The target is a cupin type-2 domain-containing protein, possibly a single domain of it.

Target sequence: MARTDCSPFDDVAMEFSDPATGGPVLRTMACWIQLIRPGVRTRAHRHTSSAVFHVFQGEGYTVIDGQKFEWREGDFFVVPTWAWHEFANQGPEEAILFSIQDIPVMKSLALYRDEAYEEHSGHQPVTSTFSC

Starting nanobody (VHH), numbered sequentially along the chain: DVQLVESGGGVVQPGGSLRLSCVASGYPFSSLSFGWYRQAPGKEREKVAHINARSDAYYADSAKGRFTISRDESKNTVYLQMNSLRPEDTAAYYCRALALERPAKYWGQGTLVTVSS

Folding the sequences together gives this model.
């Protein structure tokens, strides 16, 4: 059973585990689900791992290095390595994002790093907007 | 797999009330979240209400103040209490369950609600 965490960067997040090992689903890849409550804008951070996200439920946007990407249920988007990112829920319900991330590779090579965005109360200025 | 069986649909006059039921089986009920959706002829399916595993409820603007979603752990059932019904509420109503730990989405076959004078 995965454990639920609440953080300013991911809101309510849960990692799927390999039942045989208790670790990530693969030695090189982790799978996560994030629940972003209505009205929440997460704080921006960046990490050396990259991720592919699938919008499992809801609508909102993700700001990636100042670029705003609007999404809705069924959409996919990518957060590249070391890119500032933050999530916002624009819908009336919980937004649920599934992701596949290469965190296990980065940690096994001792290359994992995570950094909070400190400017503008933790939220990036938006310079362009994109809709999937 | 999760099986969802809706019931409680029917024909009702404007201003009336109906309670829809969705019985879930095949997965631990406490681990599921649920939504009620509706689709009128010629229109896109729209979410009406959602209830998470912790019983927090959320509503579309069209449902606020008139509809109530709830869950009963002892009966493995999710309800949609619909009050003050209007002709524009006429639609097929569908229950959707989310099993976040798989992850997966499951749909019922729907139950028809008709509001007419």
């Amino acid at each position: 059973m995965a454990r639920t965490d609440c953080s300013p960067f991911d809101d309510v997040a849960m990692e799927f585990s390999d039942p045989a090992t208790g670790g990530p689903v693969l030695r090189t890849m982790a799978c996560w689900i994030q629940l972003i409550r209505p009205g929440v804008r997460t704080r921006a951070h960046r990490h050396t791992s990259s991720a592919v996200f699938h919008v499992f439920q809801g609508e909102g946007y993700t700001v990636i290095d100042g670029q705003k990407f609007e999404w809705r249920e069924g959409d996919f988007f990518v957060v590249p390595t070391w890119a500032w990112h933050e999530f916002a829920n624009q819908g009336p319900e919980e937004a649920i994002l599934f992701s596949i991330q290469d965190i296990p590779v980065m940690k096994s090579l001792a290359l994992y790093r995570d950094e909070a965005y400190e400017e503008h109360s933790g939220h990036q200025p938006v310079t362009s907007t994109f809709s999937c | 797999d999760v099986q969802l069986v809706e019931s409680g649909g029917g024909v009702v006059q404007p201003g009336g009330s109906l309670r829809l039921s969705c019985v879930a089986s095949g997965y631990p009920f406490s681990s599921l979240s649920f939504g009620w959706y509706r689709q009128a002829p010629g229109k896109e399916r729209e979410k009406v209400a959602h209830i998470n595993a912790r019983s927090d409820a959320y509503y579309a603007d069209s449902a606020k103040g008139r509809f109530t979603i709830s869950r009963d752990e002892s009966k493995n059932t999710v309800y949609l209490q619909m009050n003050s019904l209007r002709p524009e509420d006429t639609a097929a109503y569908y229950c959707r369950a989310l099993a976040l730990e798989r992850p997966a989405k499951y749909w019922g076959q729907g139950t028809l609600v008709t509001v007419s004078s």

All structures and binding outcomes here are computed predictions, with no affinity measurements behind them.

## Step 1: S33W

The starting nanobody is the first template, meaning the best design so far. Its S33, in CDR1, makes no steady contact with the target. What S33W produces is weaker predicted binding, so the template stays. The variant has no reliable pose, but tryptophan may be too bulky for these surroundings.

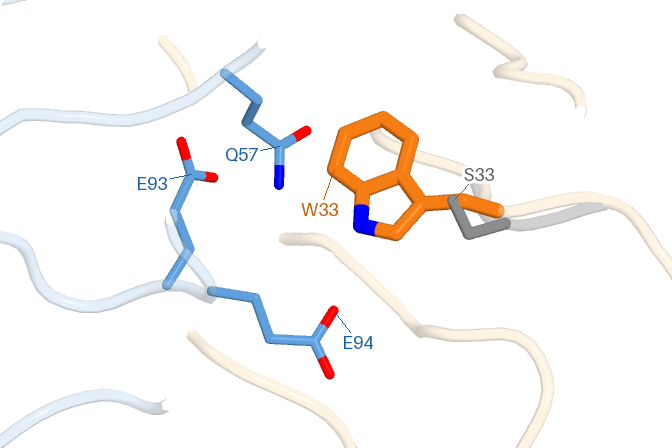
S33W overlaid on the template's pose near target Q57, E93 and E94, with the old side chain gray, the new one orange and target residues blue. These views use one predicted model apiece and draw its polar contacts as dashes; only those that persist from model to model count as bonds in the text.

## Step 2: L98Y

Binder L98, in CDR3, rests against target F56. When it comes to L98Y, predicted binding gets worse, and leucine is kept. No dependable pose emerges. A longer, rigid ring with a polar tip may fit poorly where leucine makes a compact hydrophobic contact.

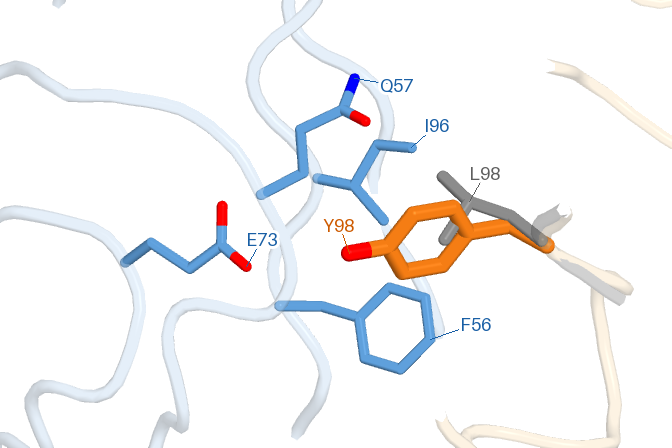
L98Y overlaid on the template's pose near target F56, Q57, E73 and I96.

## Step 3: H50R

Binder H50, in CDR2, only grazes target Q57, E93 and E94. H50R appears inconsequential for predicted binding and is not adopted. The arginine packs against target Q57 and E93 and forms salt bridges with E73 and E93. However, binder K47 stops packing on E93, and binder N52 loses its hydrogen bond to E94. Binder D56 also no longer sits near the like charge of E94. The gains and losses probably cancel.

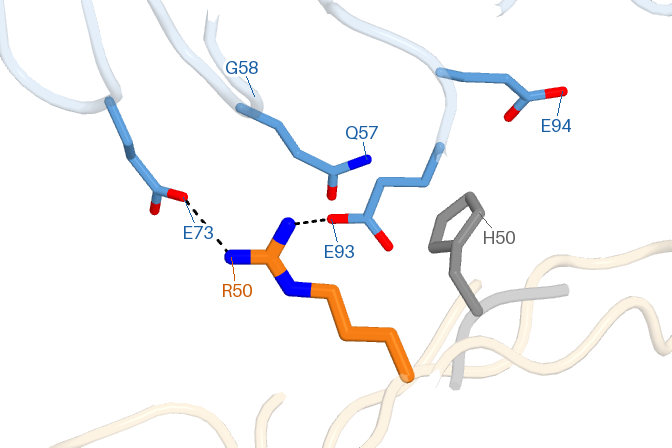
H50R with target Q57, G58, E73, E93 and E94.

## Step 4: N52K

Binder N52, in CDR2, packs against target E94 and hydrogen-bonds to it. Relative to the template, N52K makes the modelled interaction weaker, so asparagine remains. The variant cannot be placed with confidence. Although lysine complements glutamate's charge, it may be too long to reproduce the short amide's contact.

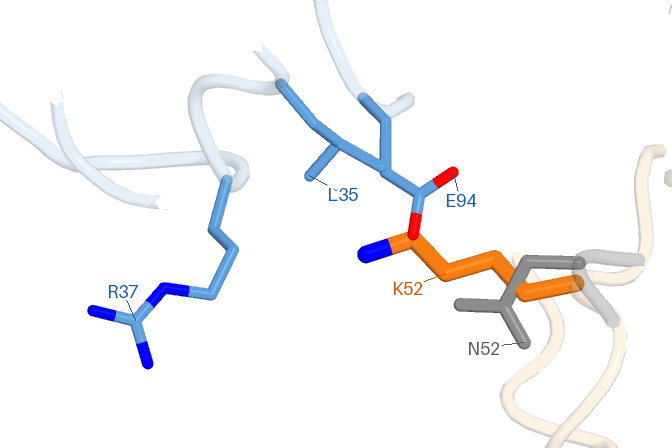
N52K overlaid on the template's pose near target L35, R37 and E94.

## Step 5: Y58T

Binder Y58, in CDR2, lies across the target loop residues P38, P92, E93 and E94. For this binder, Y58T is predicted to hinder binding and is dropped. The pose becomes uncertain. Aromatic rings pack well against proline, and a small threonine probably cannot cover the same surface.

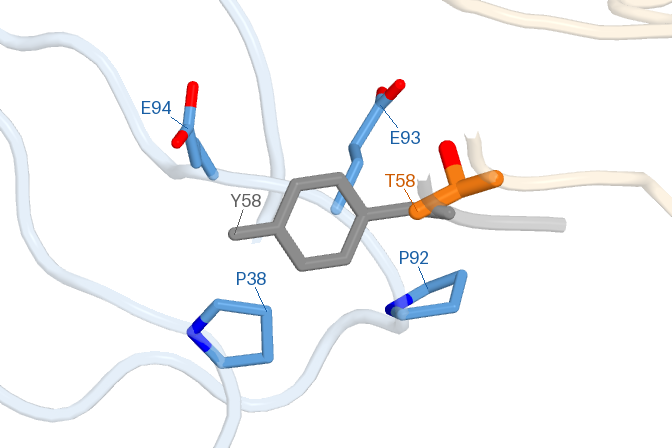
Y58T with target P38, P92, E93 and E94.

## Step 6: P103M

Binder P103, in CDR3, touches target F16 and F56. With P103M in place, the binder far outperforms the template in predicted binding and becomes the new template. Methionine keeps both contacts and also reaches the target strand residues I33 and F98. Its long, flexible, nonpolar side chain likely fills this hydrophobic patch more fully than proline can.

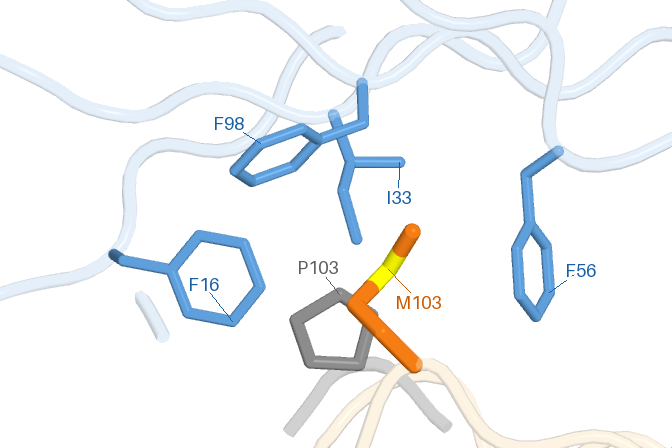
P103M with target F16, I33, F56 and F98.

## Step 7: S33W

In the template carrying M103, binder S33 still has no steady target contact. What S33W produces here is much weaker predicted binding, and serine stays. Again there is no reliable pose, which suggests that the CDR3 replacement does nothing to accommodate a large ring in CDR1.

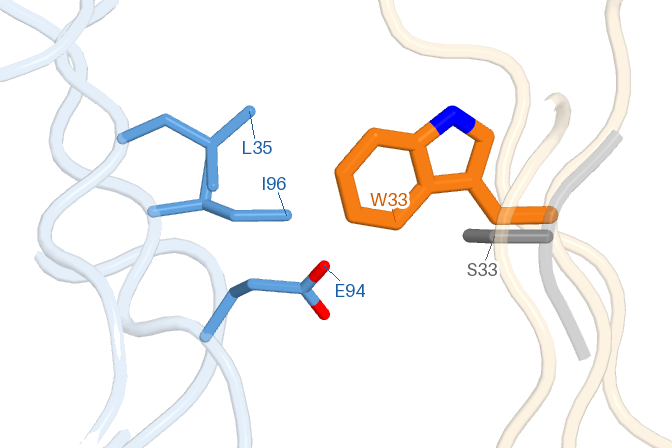
S33W with target L35, E94 and I96.

## Step 8: K105Y

Binder K105, in CDR3, packs against target F56, hydrogen-bonds to its backbone and forms a salt bridge with target E73. When it comes to K105Y, predicted binding gets far worse, so lysine is retained. The variant has no trustworthy pose. Tyrosine lacks the positive charge that pairs with E73, a plausible cause.

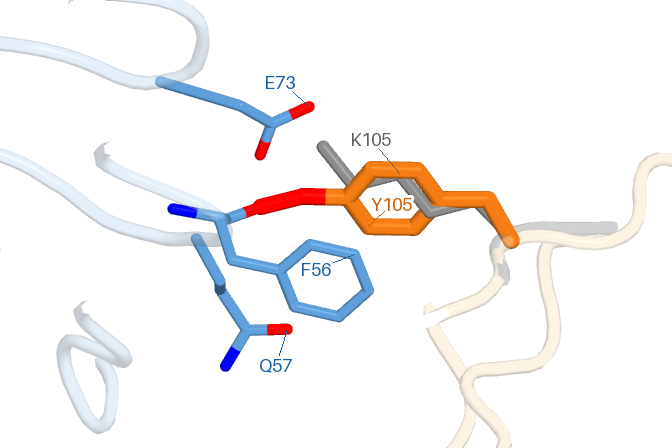
K105Y with target F56, Q57 and E73.

## Step 9: H50G

In the current template, binder H50 packs against target E93. H50G appears beneficial to predicted binding and joins P103M in the template. Glycine only brushes E93, and binder Y58 stops packing on target E94, so the contacts do not explain the gain. Removing the ring may relieve crowding, which the arginine of step 3 would not have done.

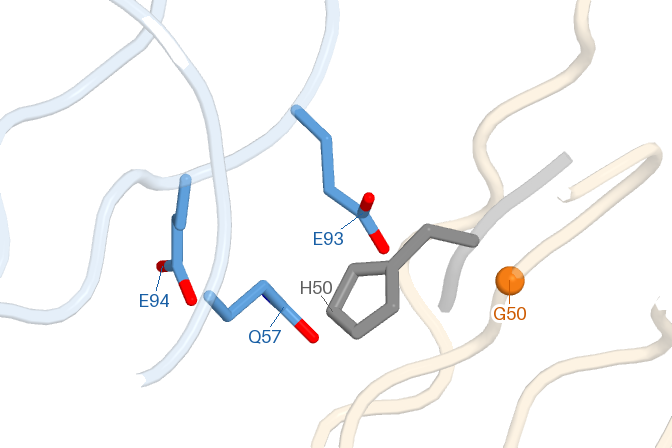
H50G with target Q57, E93 and E94.

## Step 10: S31G

Binder S31, in CDR1, has no steady contact with the target. Relative to the template, S31G makes the modelled interaction neither stronger nor weaker, and it is not carried forward. Glycine makes no steady contact either, so the position probably lies outside the interface.

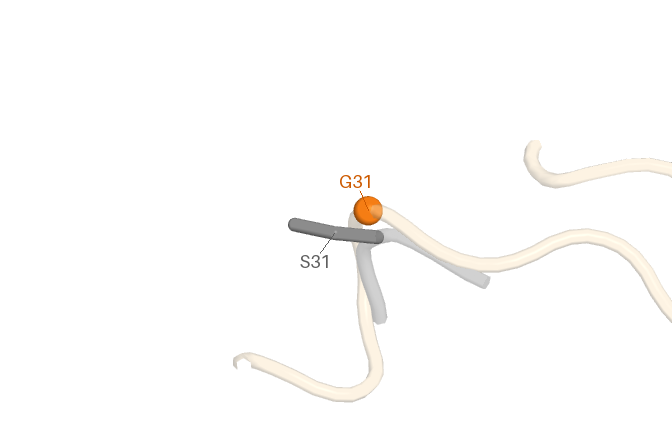
S31G, with no target residue close enough to be drawn.

## Step 11: S33W

The template now carries H50G+P103M, and binder S33 remains without a steady contact. For this binder, S33W helps predicted binding and enters the template. The tryptophan packs against target L35, E94 and I96, while binder L98 loses contact with target Q57 and binder L100 with target F56.

The only sequence difference from step 7 is H50G, so the predicted benefit depends on that replacement. Most likely the histidine occupies space the indole needs, and glycine lets it settle against the target's nonpolar strand residues.

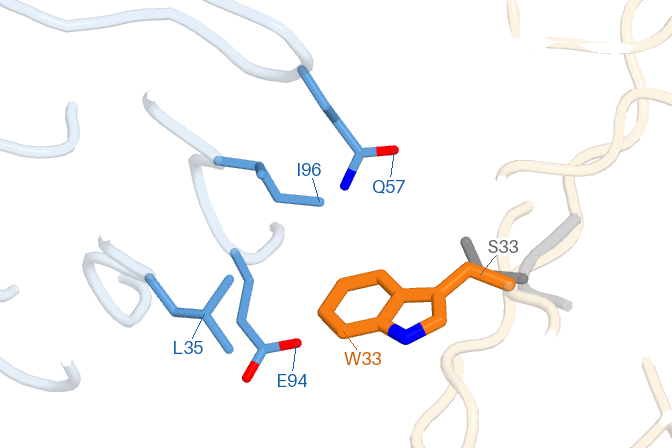
S33W with target L35, Q57, E94 and I96.

## Step 12: M103Q

Binder M103 contacts target F16, I33, F56 and F98. With M103Q in place, the binder is predicted to underperform the template, so methionine stays. Glutamine keeps target F16 and F98 but loses I33 and F56, while binder L98 regains target Q57. The two side chains are similar in length, which suggests that this patch needs nonpolar character as well as reach.

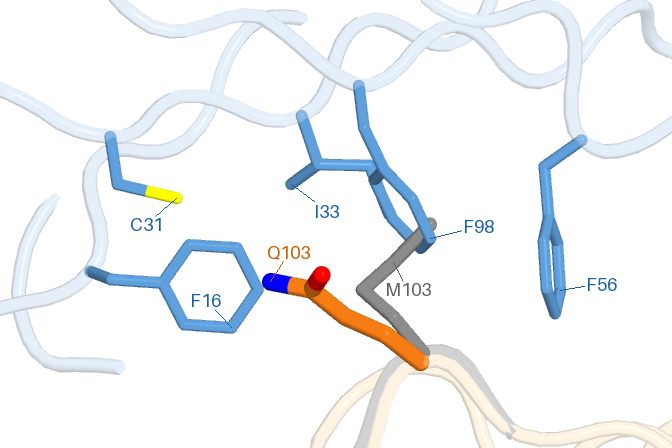
M103Q with target F16, C31, I33, F56 and F98.

## Step 13: K105Y

In the template with S33W+H50G+P103M, binder K105 still engages target F56 and E73. What K105Y produces is much weaker predicted binding, and it is set aside. Tyrosine preserves both the packing and the backbone hydrogen bond at F56, but the salt bridge is gone. Binder Y37 gains a hydrogen bond to E73, apparently a poor substitute for the charge pair.

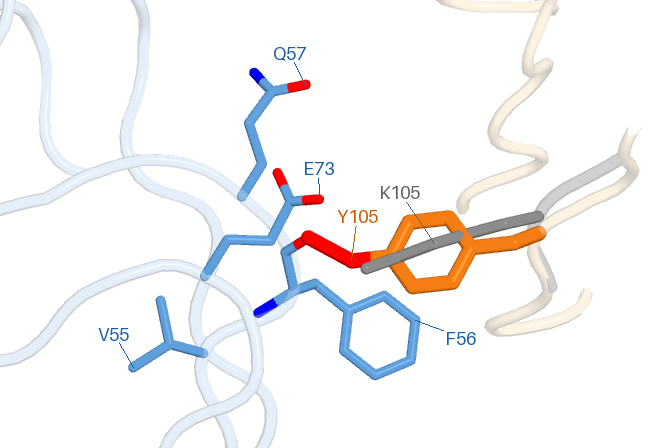
K105Y with target V55, F56, Q57 and E73.

## Step 14: L100F

Binder L100, in CDR3, packs against target I96. When it comes to L100F, predicted binding gets far worse, and leucine remains. Phenylalanine keeps target I96 and adds target I33, and binder Y58 gains packing and a hydrogen bond at target E94. These added contacts leave the loss unexplained, though the ring might strain the fit on a surface shared with binder W33 and M103.

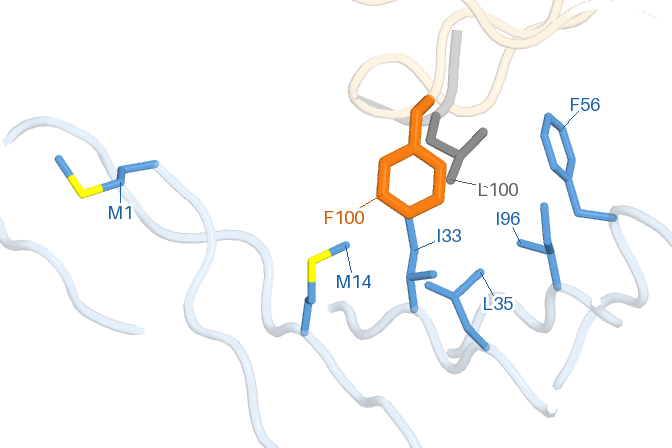
L100F with target M1, M14, I33, L35, F56 and I96.

## Step 15: K105H

Binder K105 holds its salt bridge to target E73 and its contacts with target F56. K105H appears highly detrimental to predicted binding and is not kept. Histidine makes no steady target contact. It is shorter than lysine and mostly uncharged at neutral pH, so, as with tyrosine, the missing charge is a likely cause.

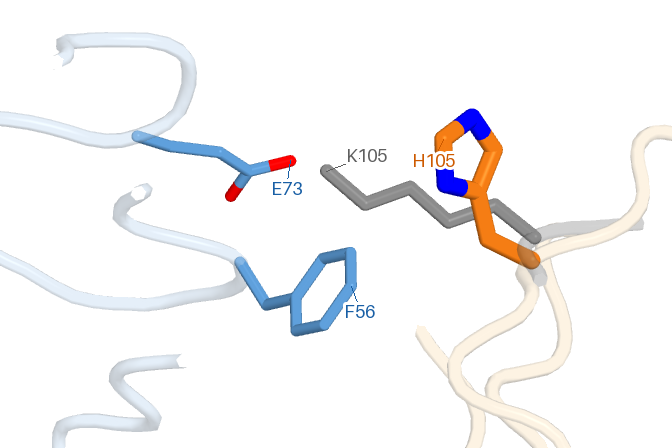
K105H with target F56 and E73.

## Step 16: L98Y

Binder L98 still rests against target F56. Relative to the template, L98Y makes the modelled interaction far weaker, so leucine stays. As in step 2, no dependable pose emerges, suggesting that tyrosine fits poorly here in either background.

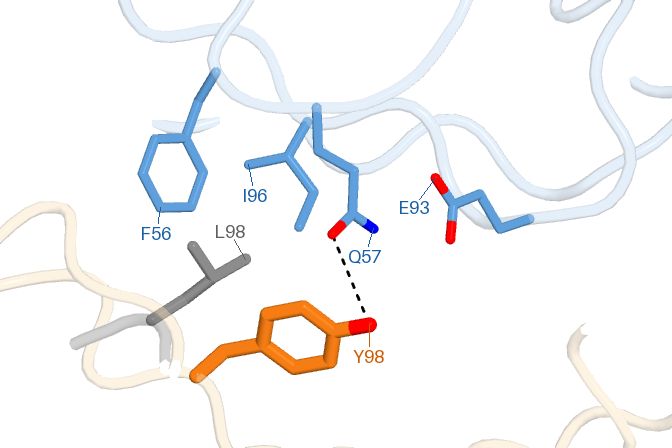
L98Y with target F56, Q57, E93 and I96.

## The resulting design

The best design is the step 11 template, S33W+H50G+P103M. It is predicted to bind far better than the starting nanobody, and its interface is modelled with moderate confidence.

Final sequence: DVQLVESGGGVVQPGGSLRLSCVASGYPFSSLWFGWYRQAPGKEREKVAGINARSDAYYADSAKGRFTISRDESKNTVYLQMNSLRPEDTAAYYCRALALERMAKYWGQGTLVTVSS

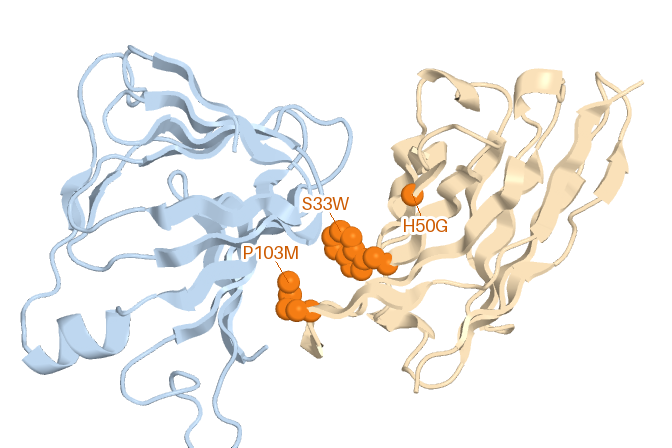
The whole final complex, with the target pale blue, the binder pale orange and the side chains that differ from the start as orange spheres.

## What this target wants

The predictions favor well-fitted nonpolar side chains on the target's hydrophobic surface. Methionine at binder position 103 covers target F16, I33, F56 and F98 better than proline or glutamine. Leucines at binder 98 and 100 suit target F56 and I96, respectively. Tryptophan at binder 33 adds packing on target L35, E94 and I96, but is favored only with glycine replacing histidine at binder 50.

On the polar side, the predictions favor lysine at binder 105 for target E73 and F56, asparagine at 52 for target E94, and tyrosine at 58 for target P92 and E93. Binder K47, in the framework, and R96, in CDR3, form salt bridges with target E93 and E73, respectively, and both hydrogen-bond to target Q57, though neither is varied here.

The predictions disfavor tyrosine at binder 98, phenylalanine at 100, a polar amide at 103, loss of the charge at 105 and a small threonine at 58. Extra positive charge near the target's glutamates brings no predicted gain at binder 50 and a loss at 52.